# Side-chain replacements in a minibinder against a Dyella DUF3077 domain-containing protein

Target sequence: MNEKANGAWLTLNTSYYAAPIGNPLTLLDDSYLLLERAHGIVQLMREALQLSPCIDAHALTLALKGVETLMEMSAGSAEEAHVRLAQIGDGWVASQ

Starting binder sequence: RRRRRRRRLRRRRRRNRGGALVAIANLATGLSALIDELIEIFEEAIEAAEEEEDDEEESEEEKEERKEFIAELTEGIADLLELQERLEEFAQ

Backbone model:
């Protein structure tokens, strides 16, 4: 199996980037939203751990892995936006 | 007054392109800072799990689950450090 295609989403054992052709500004908006969501979850996890050190280990592991996924998606979106700005720098200006 | 609006629009467009490049740098910085925060949480969770090792009432199944938890968080830290390195290269 060379590829695990599940729409536009990553598998948990594989990270790949399959962003469609699009405006780099949209990718930056996505990156920001993903970062903000990851940050909010991190803040909730920090507060929860301070209030109850006996949090379900399985649930905590799933939440931490979810945050990692959001951060990878955020980083990937920003990296792709950077690539597209470099590739279409003249085109981005020319599009007015 | 029309000249003021035209100059403002031109500045907004040039600022939007420069703002996009600045936004990329700010995103990389923000992600790196969040990685630091998350690593601190992972380390605190690992430390707490390691302190539970002294609990004599822990079953063998519970010991194995704790070891898997620590191992998974340790792997997570390594993954986060790799992501942080990518962000540092990207931000240059």
């Amino acid at each position: 199996m060379n590829e695990k295609a599940n729409g536009a989403w990553l598998t948990l054992n594989t990270s790949y980037y399959a962003a469609p052709i699009g405006n780099p500004l949209t990718l930056l908006d996505d990156s920001y939203l993903l970062l903000e969501r990851a940050h909010g979850i991190v803040q909730l996890m920090r507060e929860a751990l301070q209030l109850s050190p006996c949090i379900d280990a399985h649930a905590l592991t799933l939440a931490l892995k979810g945050v990692e996924t959001l951060m990878e998606m955020s980083a990937g979106s920003a990296e792709e936006a950077h690539v597209r700005l470099a590739q279409i720098g003249d085109g981005w200006v020319a599009s007015q | 007054r029309r000249r003021r609006r035209r100059r403002r629009l031109r500045r907004r467009r040039r600022r939007n392109r420069g703002g996009a490049l600045v936004a990329i740098a700010n995103l990389a910085t923000g992600l790196s800072a969040l990685i630091d925060e998350l690593i601190e949480i992972f380390e605190e969770a690992i430390e707490a799990a390691e302190e539970e090792e002294d609990d004599e009432e822990e079953s063998e199944e519970e010991k194995e689950e704790r070891k898997e938890f620590i191992a998974e968080l340790t792997e997570g830290i390594a993954d986060l450090l790799e992501l942080q390195e990518r962000l540092e290269e990207f931000a240059q």

All structures and binding changes described here come from computational prediction, and none has been measured.

## L31A and D79F

Binder L31, in helix 2, packs against target L35, M71, S74 and A75, while D79, in helix 3, lies near the like-charged target E68. Compared with the starting design, the L31A/D79F mutant shows a large predicted loss of affinity. It has no reliable pose. Alanine probably leaves a hydrophobic gap, although the two effects cannot be separated here.

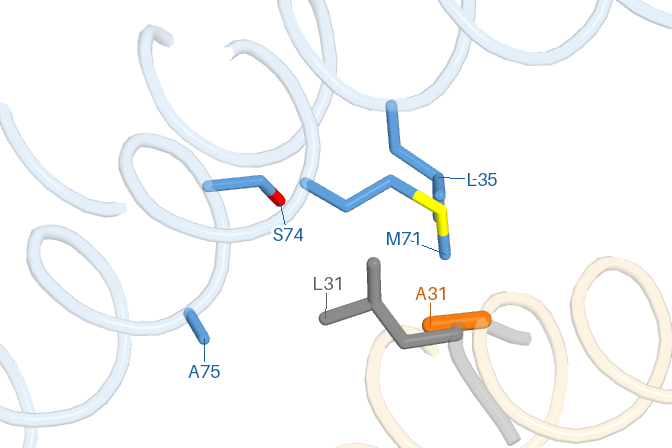
L31A with target L35, M71, S74 and A75, showing the old side chain in gray, the new one in orange and target residues in blue. These views use one predicted model apiece and draw its polar contacts as dashes; the text counts only contacts that most of the models share.

## L27N

Binder L27, in helix 2, rests on target S31 and Y32. L27N is expected to lower affinity sharply. No convincing complex emerges, perhaps because asparagine gives up leucine's packing and is too short to compensate with hydrogen bonds.

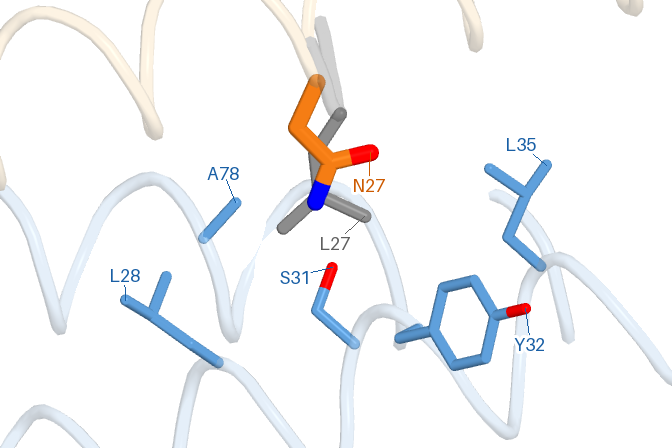
L27N, overlaid on the earlier pose, with target S31, Y32 and L35.

## A20N and R86M

Binder A20, in helix 2, touches target L85, and R86, in helix 3, forms a salt bridge with target E79. With A20N and R86M, predicted binding weakens greatly. The pose is uncertain. Crowding beside L85 or loss of the charge pair could be responsible.

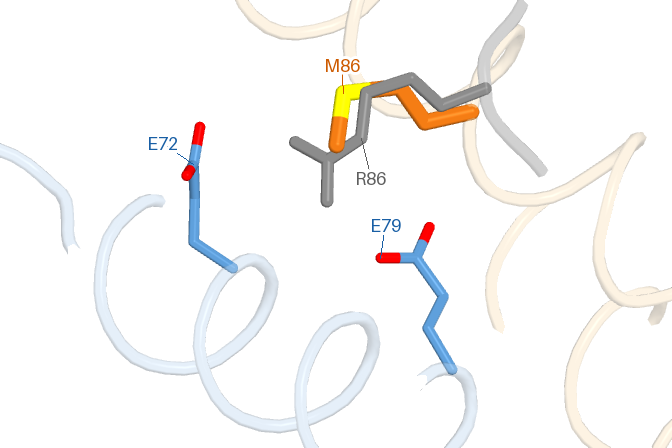
R86M, overlaid on the earlier pose, with target E72 and E79.

## R3Y, R17K and L27Y

Binder loop residue R3 has no steady contact, R17 in helix 2 grazes target G89, and L27 lies on target S31 and Y32. The R3Y/R17K/L27Y mutant is predicted to bind better, and it becomes the working design.

Y3 remains unengaged. K17 forms a salt bridge with target D90 and hydrogen-bonds to the backbone of L85 and I88. Y27 keeps leucine's contacts, extends to target L35, S74 and A78, and hydrogen-bonds with Y32, S74 and A75. These additions plausibly outweigh the packing lost at binder L31 and I35, but neither K17 nor Y27 can be credited alone.

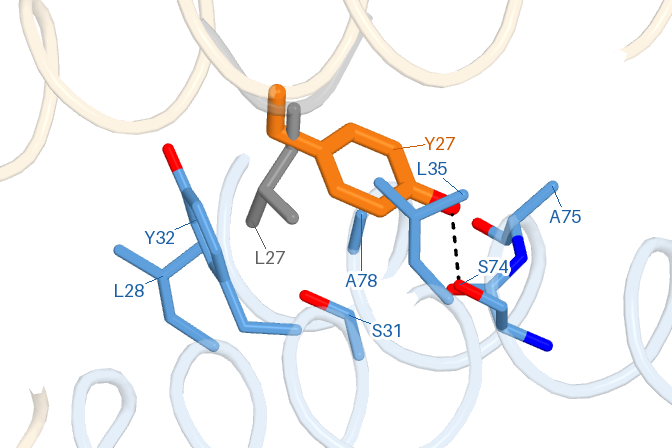
L27Y with target S31, Y32, L35, S74, A75 and A78.

## R15H, A20E and L21I

Binder loop residue R15 contacts target L25, pairs with D29 and shares a backbone hydrogen bond with A94. Binder A20 and L21 both touch target L85. The R15H/A20E/L21I mutant is expected to lose much of the working design's affinity. Its placement is unresolved. Histidine would poorly reproduce the salt bridge, and glutamate puts a charge against hydrophobic L85.

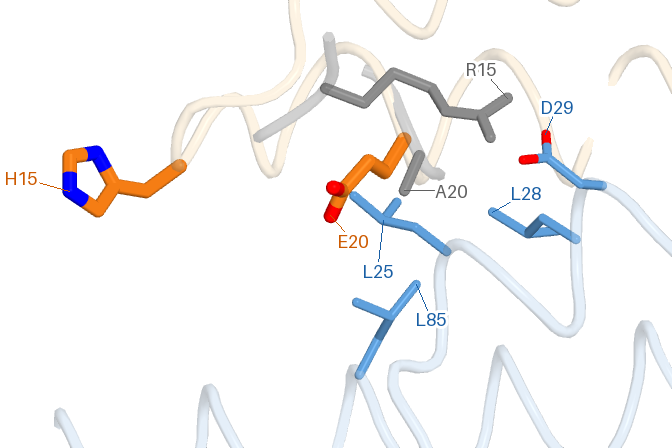
A20E and R15H with target L25, L28, D29 and L85.

## E37Y and L73H

Binder E37, in helix 2, has a backbone hydrogen bond with target R46, and L73, in helix 3, packs against target L64. Relative to the working design, the E37Y/L73H mutant shows a steep drop in predicted affinity. No dependable pose is found. Removing an acid near R46 or placing polar histidine against L64 may be the cause.

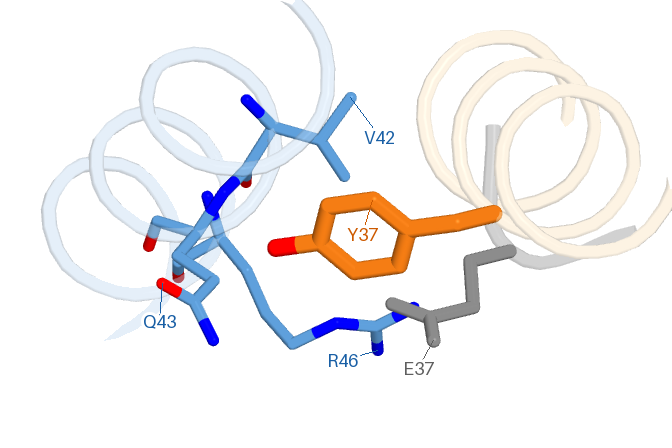
E37Y, overlaid on the earlier pose, with target V42, Q43 and R46.

## K17M, A20S and F42Y

Binder K17 engages target L85, I88 and D90, A20 touches L85, and F42, in helix 2, packs against target L64. K17M, A20S and F42Y together are expected to lower affinity. S20 and Y42 retain their partners, whereas M17 only packs against L85. Loss of lysine's salt bridge and hydrogen bonds is a likely contributor, though binder L21, I41 and E72 also lose contacts.

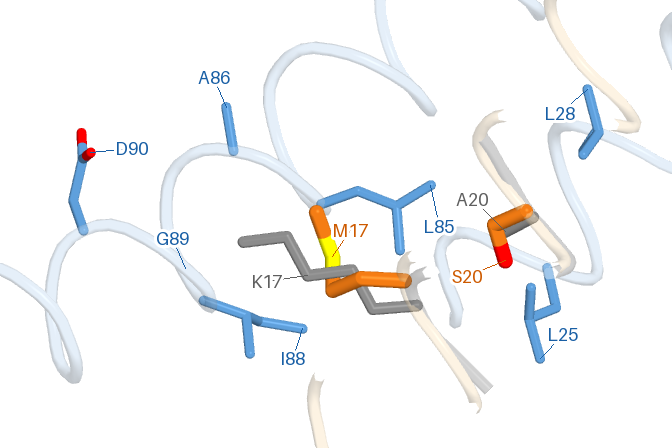
K17M and A20S with target L85, I88, G89 and D90.

## L34G

Binder L34, in helix 2, sits among target L35, A38, H39, V42 and M71. With L34G, modelled binding weakens severely. The binder has no well-defined position, probably because glycine empties this pocket and destabilizes the helix.

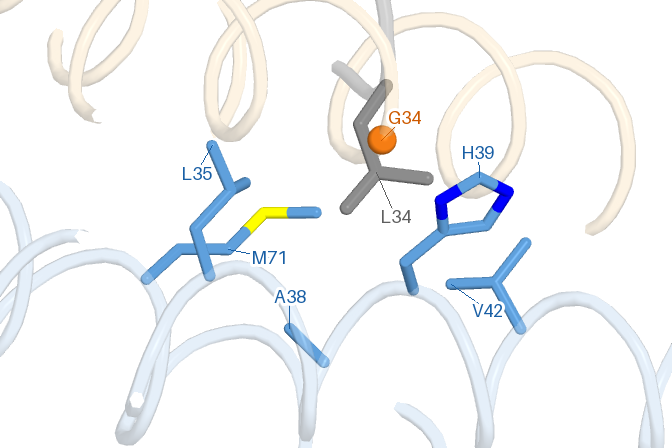
L34G, overlaid on the earlier pose, with target L35, A38, H39, V42 and M71.

## E40R, E75D and G76D

Binder E40, in helix 2, pairs with target R46. In helix 3, E75 brushes target K65, and G76 brushes K65 and E68. The E40R/E75D/G76D mutant is predicted to bind far worse. The pose shifts, and none of the new residues holds a steady contact. Repulsion may contribute, since R40 is introduced near target R46 and D76 near target E68.

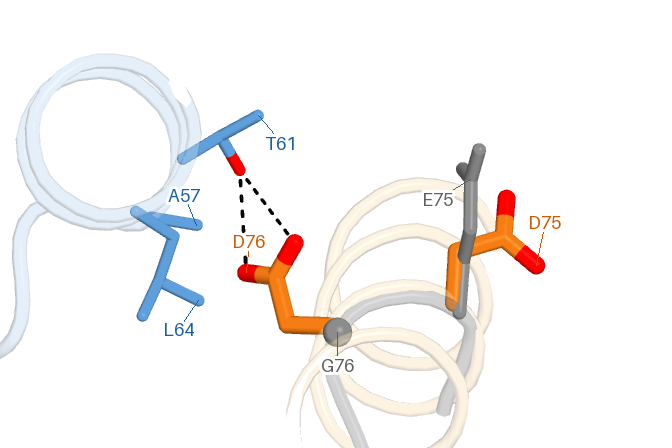
G76D and E75D with target A57, T61 and L64, with the previous binder overlaid on the new pose.

## L38I and L73N

Binder L38, in helix 2, packs against target V67 and M71, and L73 against L64. The L38I/L73N mutant is expected to lose affinity by a wide margin. No trustworthy pose results. Isoleucine's branching may fit poorly, and asparagine, like histidine earlier, brings polarity to L64.

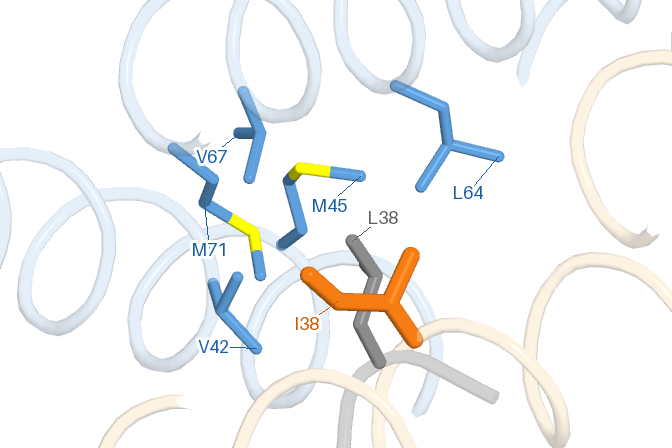
L38I with target V42, L64, V67 and M71.

## E40I

Binder E40 forms a salt bridge with target R46. Compared with the working design, E40I shows essentially no change in predicted affinity and is not retained. I40 only skims R46, suggesting that this salt bridge is dispensable.

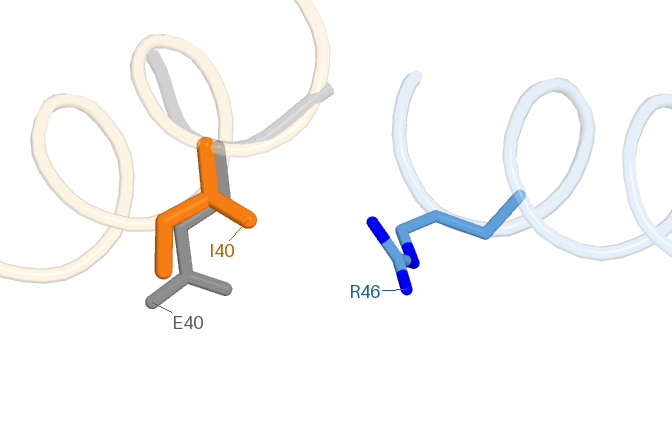
E40I with target R46.

## E89G

Binder E89, in helix 3, has no steady target contact. E89G is expected to raise affinity and joins the working design. G89 lightly touches target H82 and binder I24 gains packing on L85, while binder Y27 and F90 lose packing on S74 and H82, respectively. These changes do not clearly explain the gain.

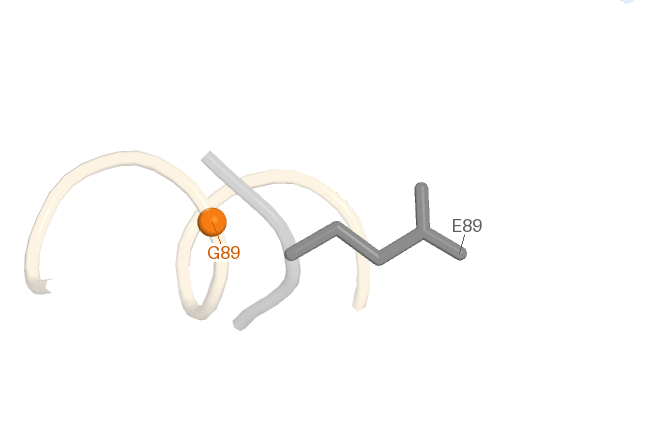
E89G, with no target residue near enough to be drawn.

## R86N and F90Y

Binder R86 forms salt bridges with target E72 and E79, and F90, in helix 3, lies against target A78 and E79. With R86N and F90Y, predicted binding weakens drastically. The pose cannot be established. As with R86M, a positive charge facing acidic residues is removed, though the added tyrosine hydroxyl may also interfere.

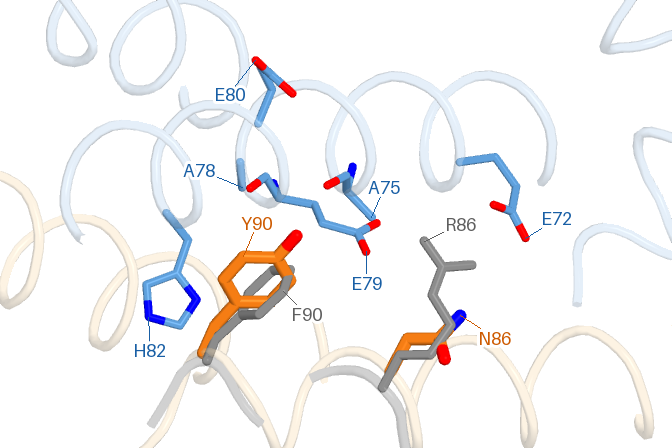
F90Y and R86N, overlaid on the earlier pose, with target E72, A78, E79 and H82.

## R15K, A20I and E72Y

Binder R15 contacts target A94 and Q96, A20 touches L85, and binder E72, in helix 3, rests on target T61. The R15K/A20I/E72Y mutant is predicted to bind much worse. It lacks a credible pose. Every mutant that enlarges A20 fares worse, which suggests limited room, but each carries other replacements too.

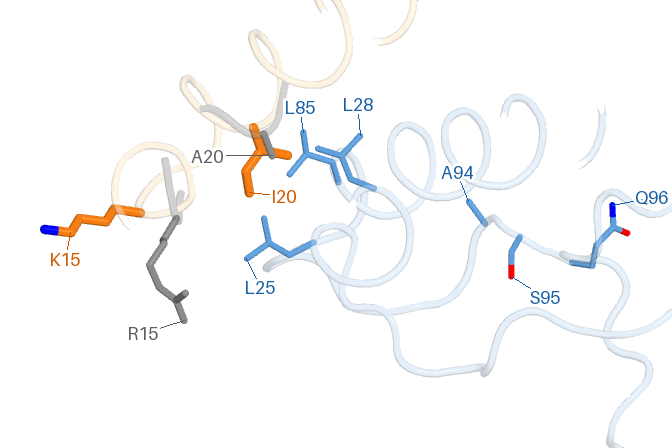
R15K and A20I with target L85, A94 and Q96.

## L31Q, E37A and E40F

Binder L31 packs against target L35 and M71, E37 grazes H39, V42 and R46, and E40 pairs with R46. The L31Q/E37A/E40F mutant is expected to lose considerable affinity. No reliable complex is obtained. Because E40I is tolerated, likelier causes are polar glutamine in a hydrophobic site or the removal of both acids near R46.

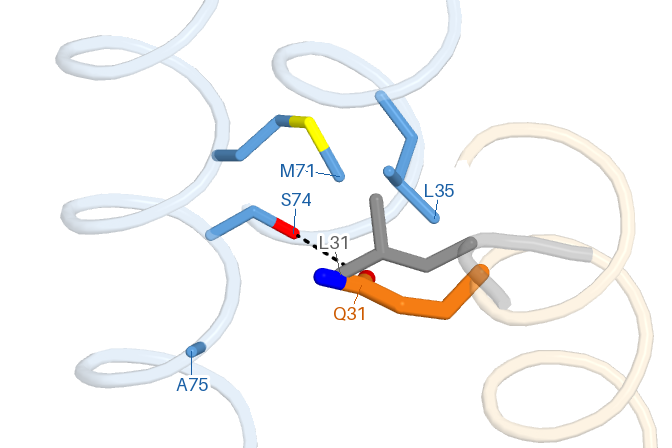
L31Q with target L35, M71, S74 and A75.

## F42K and D79F

Binder F42 packs against target L64, and D79 remains near the like-charged target E68. Relative to the working design, the F42K/D79F mutant shows a predicted gain in affinity, and both replacements are kept.

K42 forms a salt bridge with target E68, and F79 packs against target E68 and E72. Binder L80 and F90 gain packing on target M71 and H82, respectively. Together the replacements appear to turn repulsion at E68 into attraction. The result also points to L31A as the likelier liability in the first mutant.

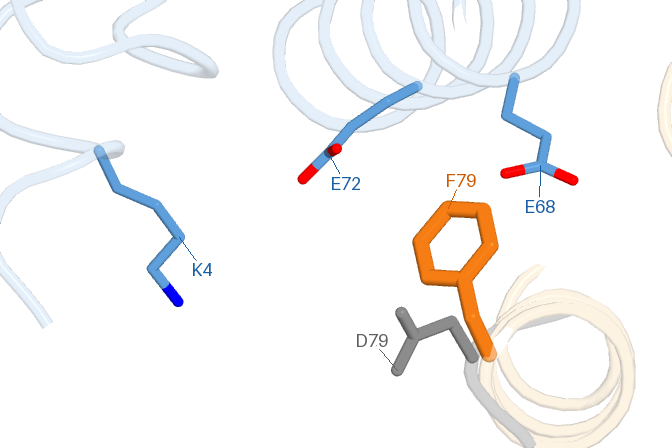
D79F with target K4, E68 and E72.

## A23E and Y27Q

Binder A23, in helix 2, has a backbone hydrogen bond with target Y32, and Y27 spans target S31, Y32, L35, S74, A75 and A78. A23E and Y27Q are expected to leave affinity about the same, and they are not adopted.

E23 packs against target L28 and Y32 and hydrogen-bonds to Y32. Q27 hydrogen-bonds to S31 and rests on Y32, while binder L31 regains target S74 and A75. These contacts may offset the missing ring, so position 27 can apparently be polar in a suitable setting.

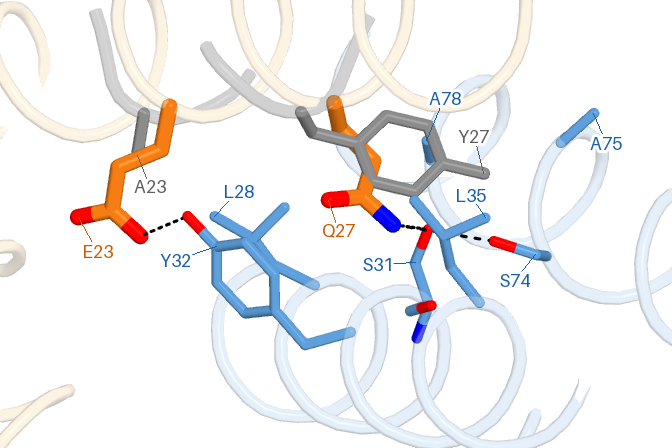
Y27Q and A23E with target L28, S31, Y32, S74 and A75.

## Final design and target preferences

The best design carries R3Y, R17K, L27Y, F42K, D79F and E89G. It has a confidently modelled interface and is predicted to bind far better than the starting design.

Final binder sequence: RRYRRRRRLRRRRRRNKGGALVAIANYATGLSALIDELIEIKEEAIEAAEEEEDDEEESEEEKEERKEFIAELTEGIAFLLELQERLEGFAQ

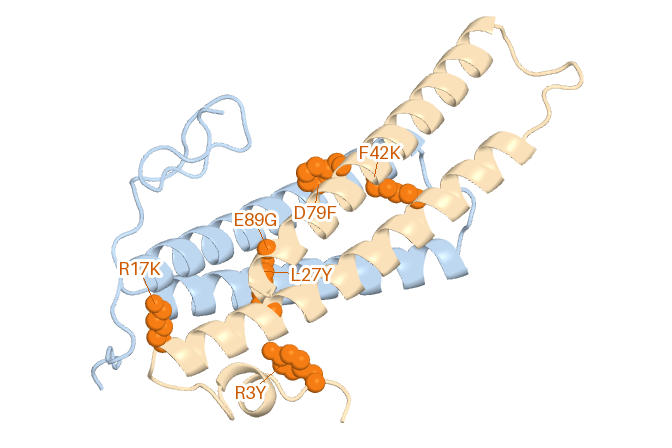
The final complex, with the target in pale blue, the binder in pale orange and side chains that differ from the start as orange spheres.

The predictions favor a hydrophobic stripe along binder helix 2, with leucines at 31, 34 and 38 covering target L35, V42, V67 and M71. Evidence is most direct for L34, which is replaced alone. Position 27 suits tyrosine, or glutamine when accompanied by E23, against target S31 and Y32. A small residue at 20 appears preferable beside target L85, and leucine at 73 near target L64.

Around this core, the predictions favor positive side chains facing the target's acids: binder K17 at D90, K42 at E68 and R86 at E79. Binder E37 pairs with target R46, and phenylalanines at 79 and 90 add packing. Position 40 tolerates isoleucine, and glycine is preferred to glutamate at 89 for unclear reasons.

The predictions disfavor asparagine at 27 and glycine at 34. Combined replacements also argue, less directly, against shrinking or adding polarity to the core leucines, enlarging A20, neutralizing K17 or R86, and placing acids near target E68.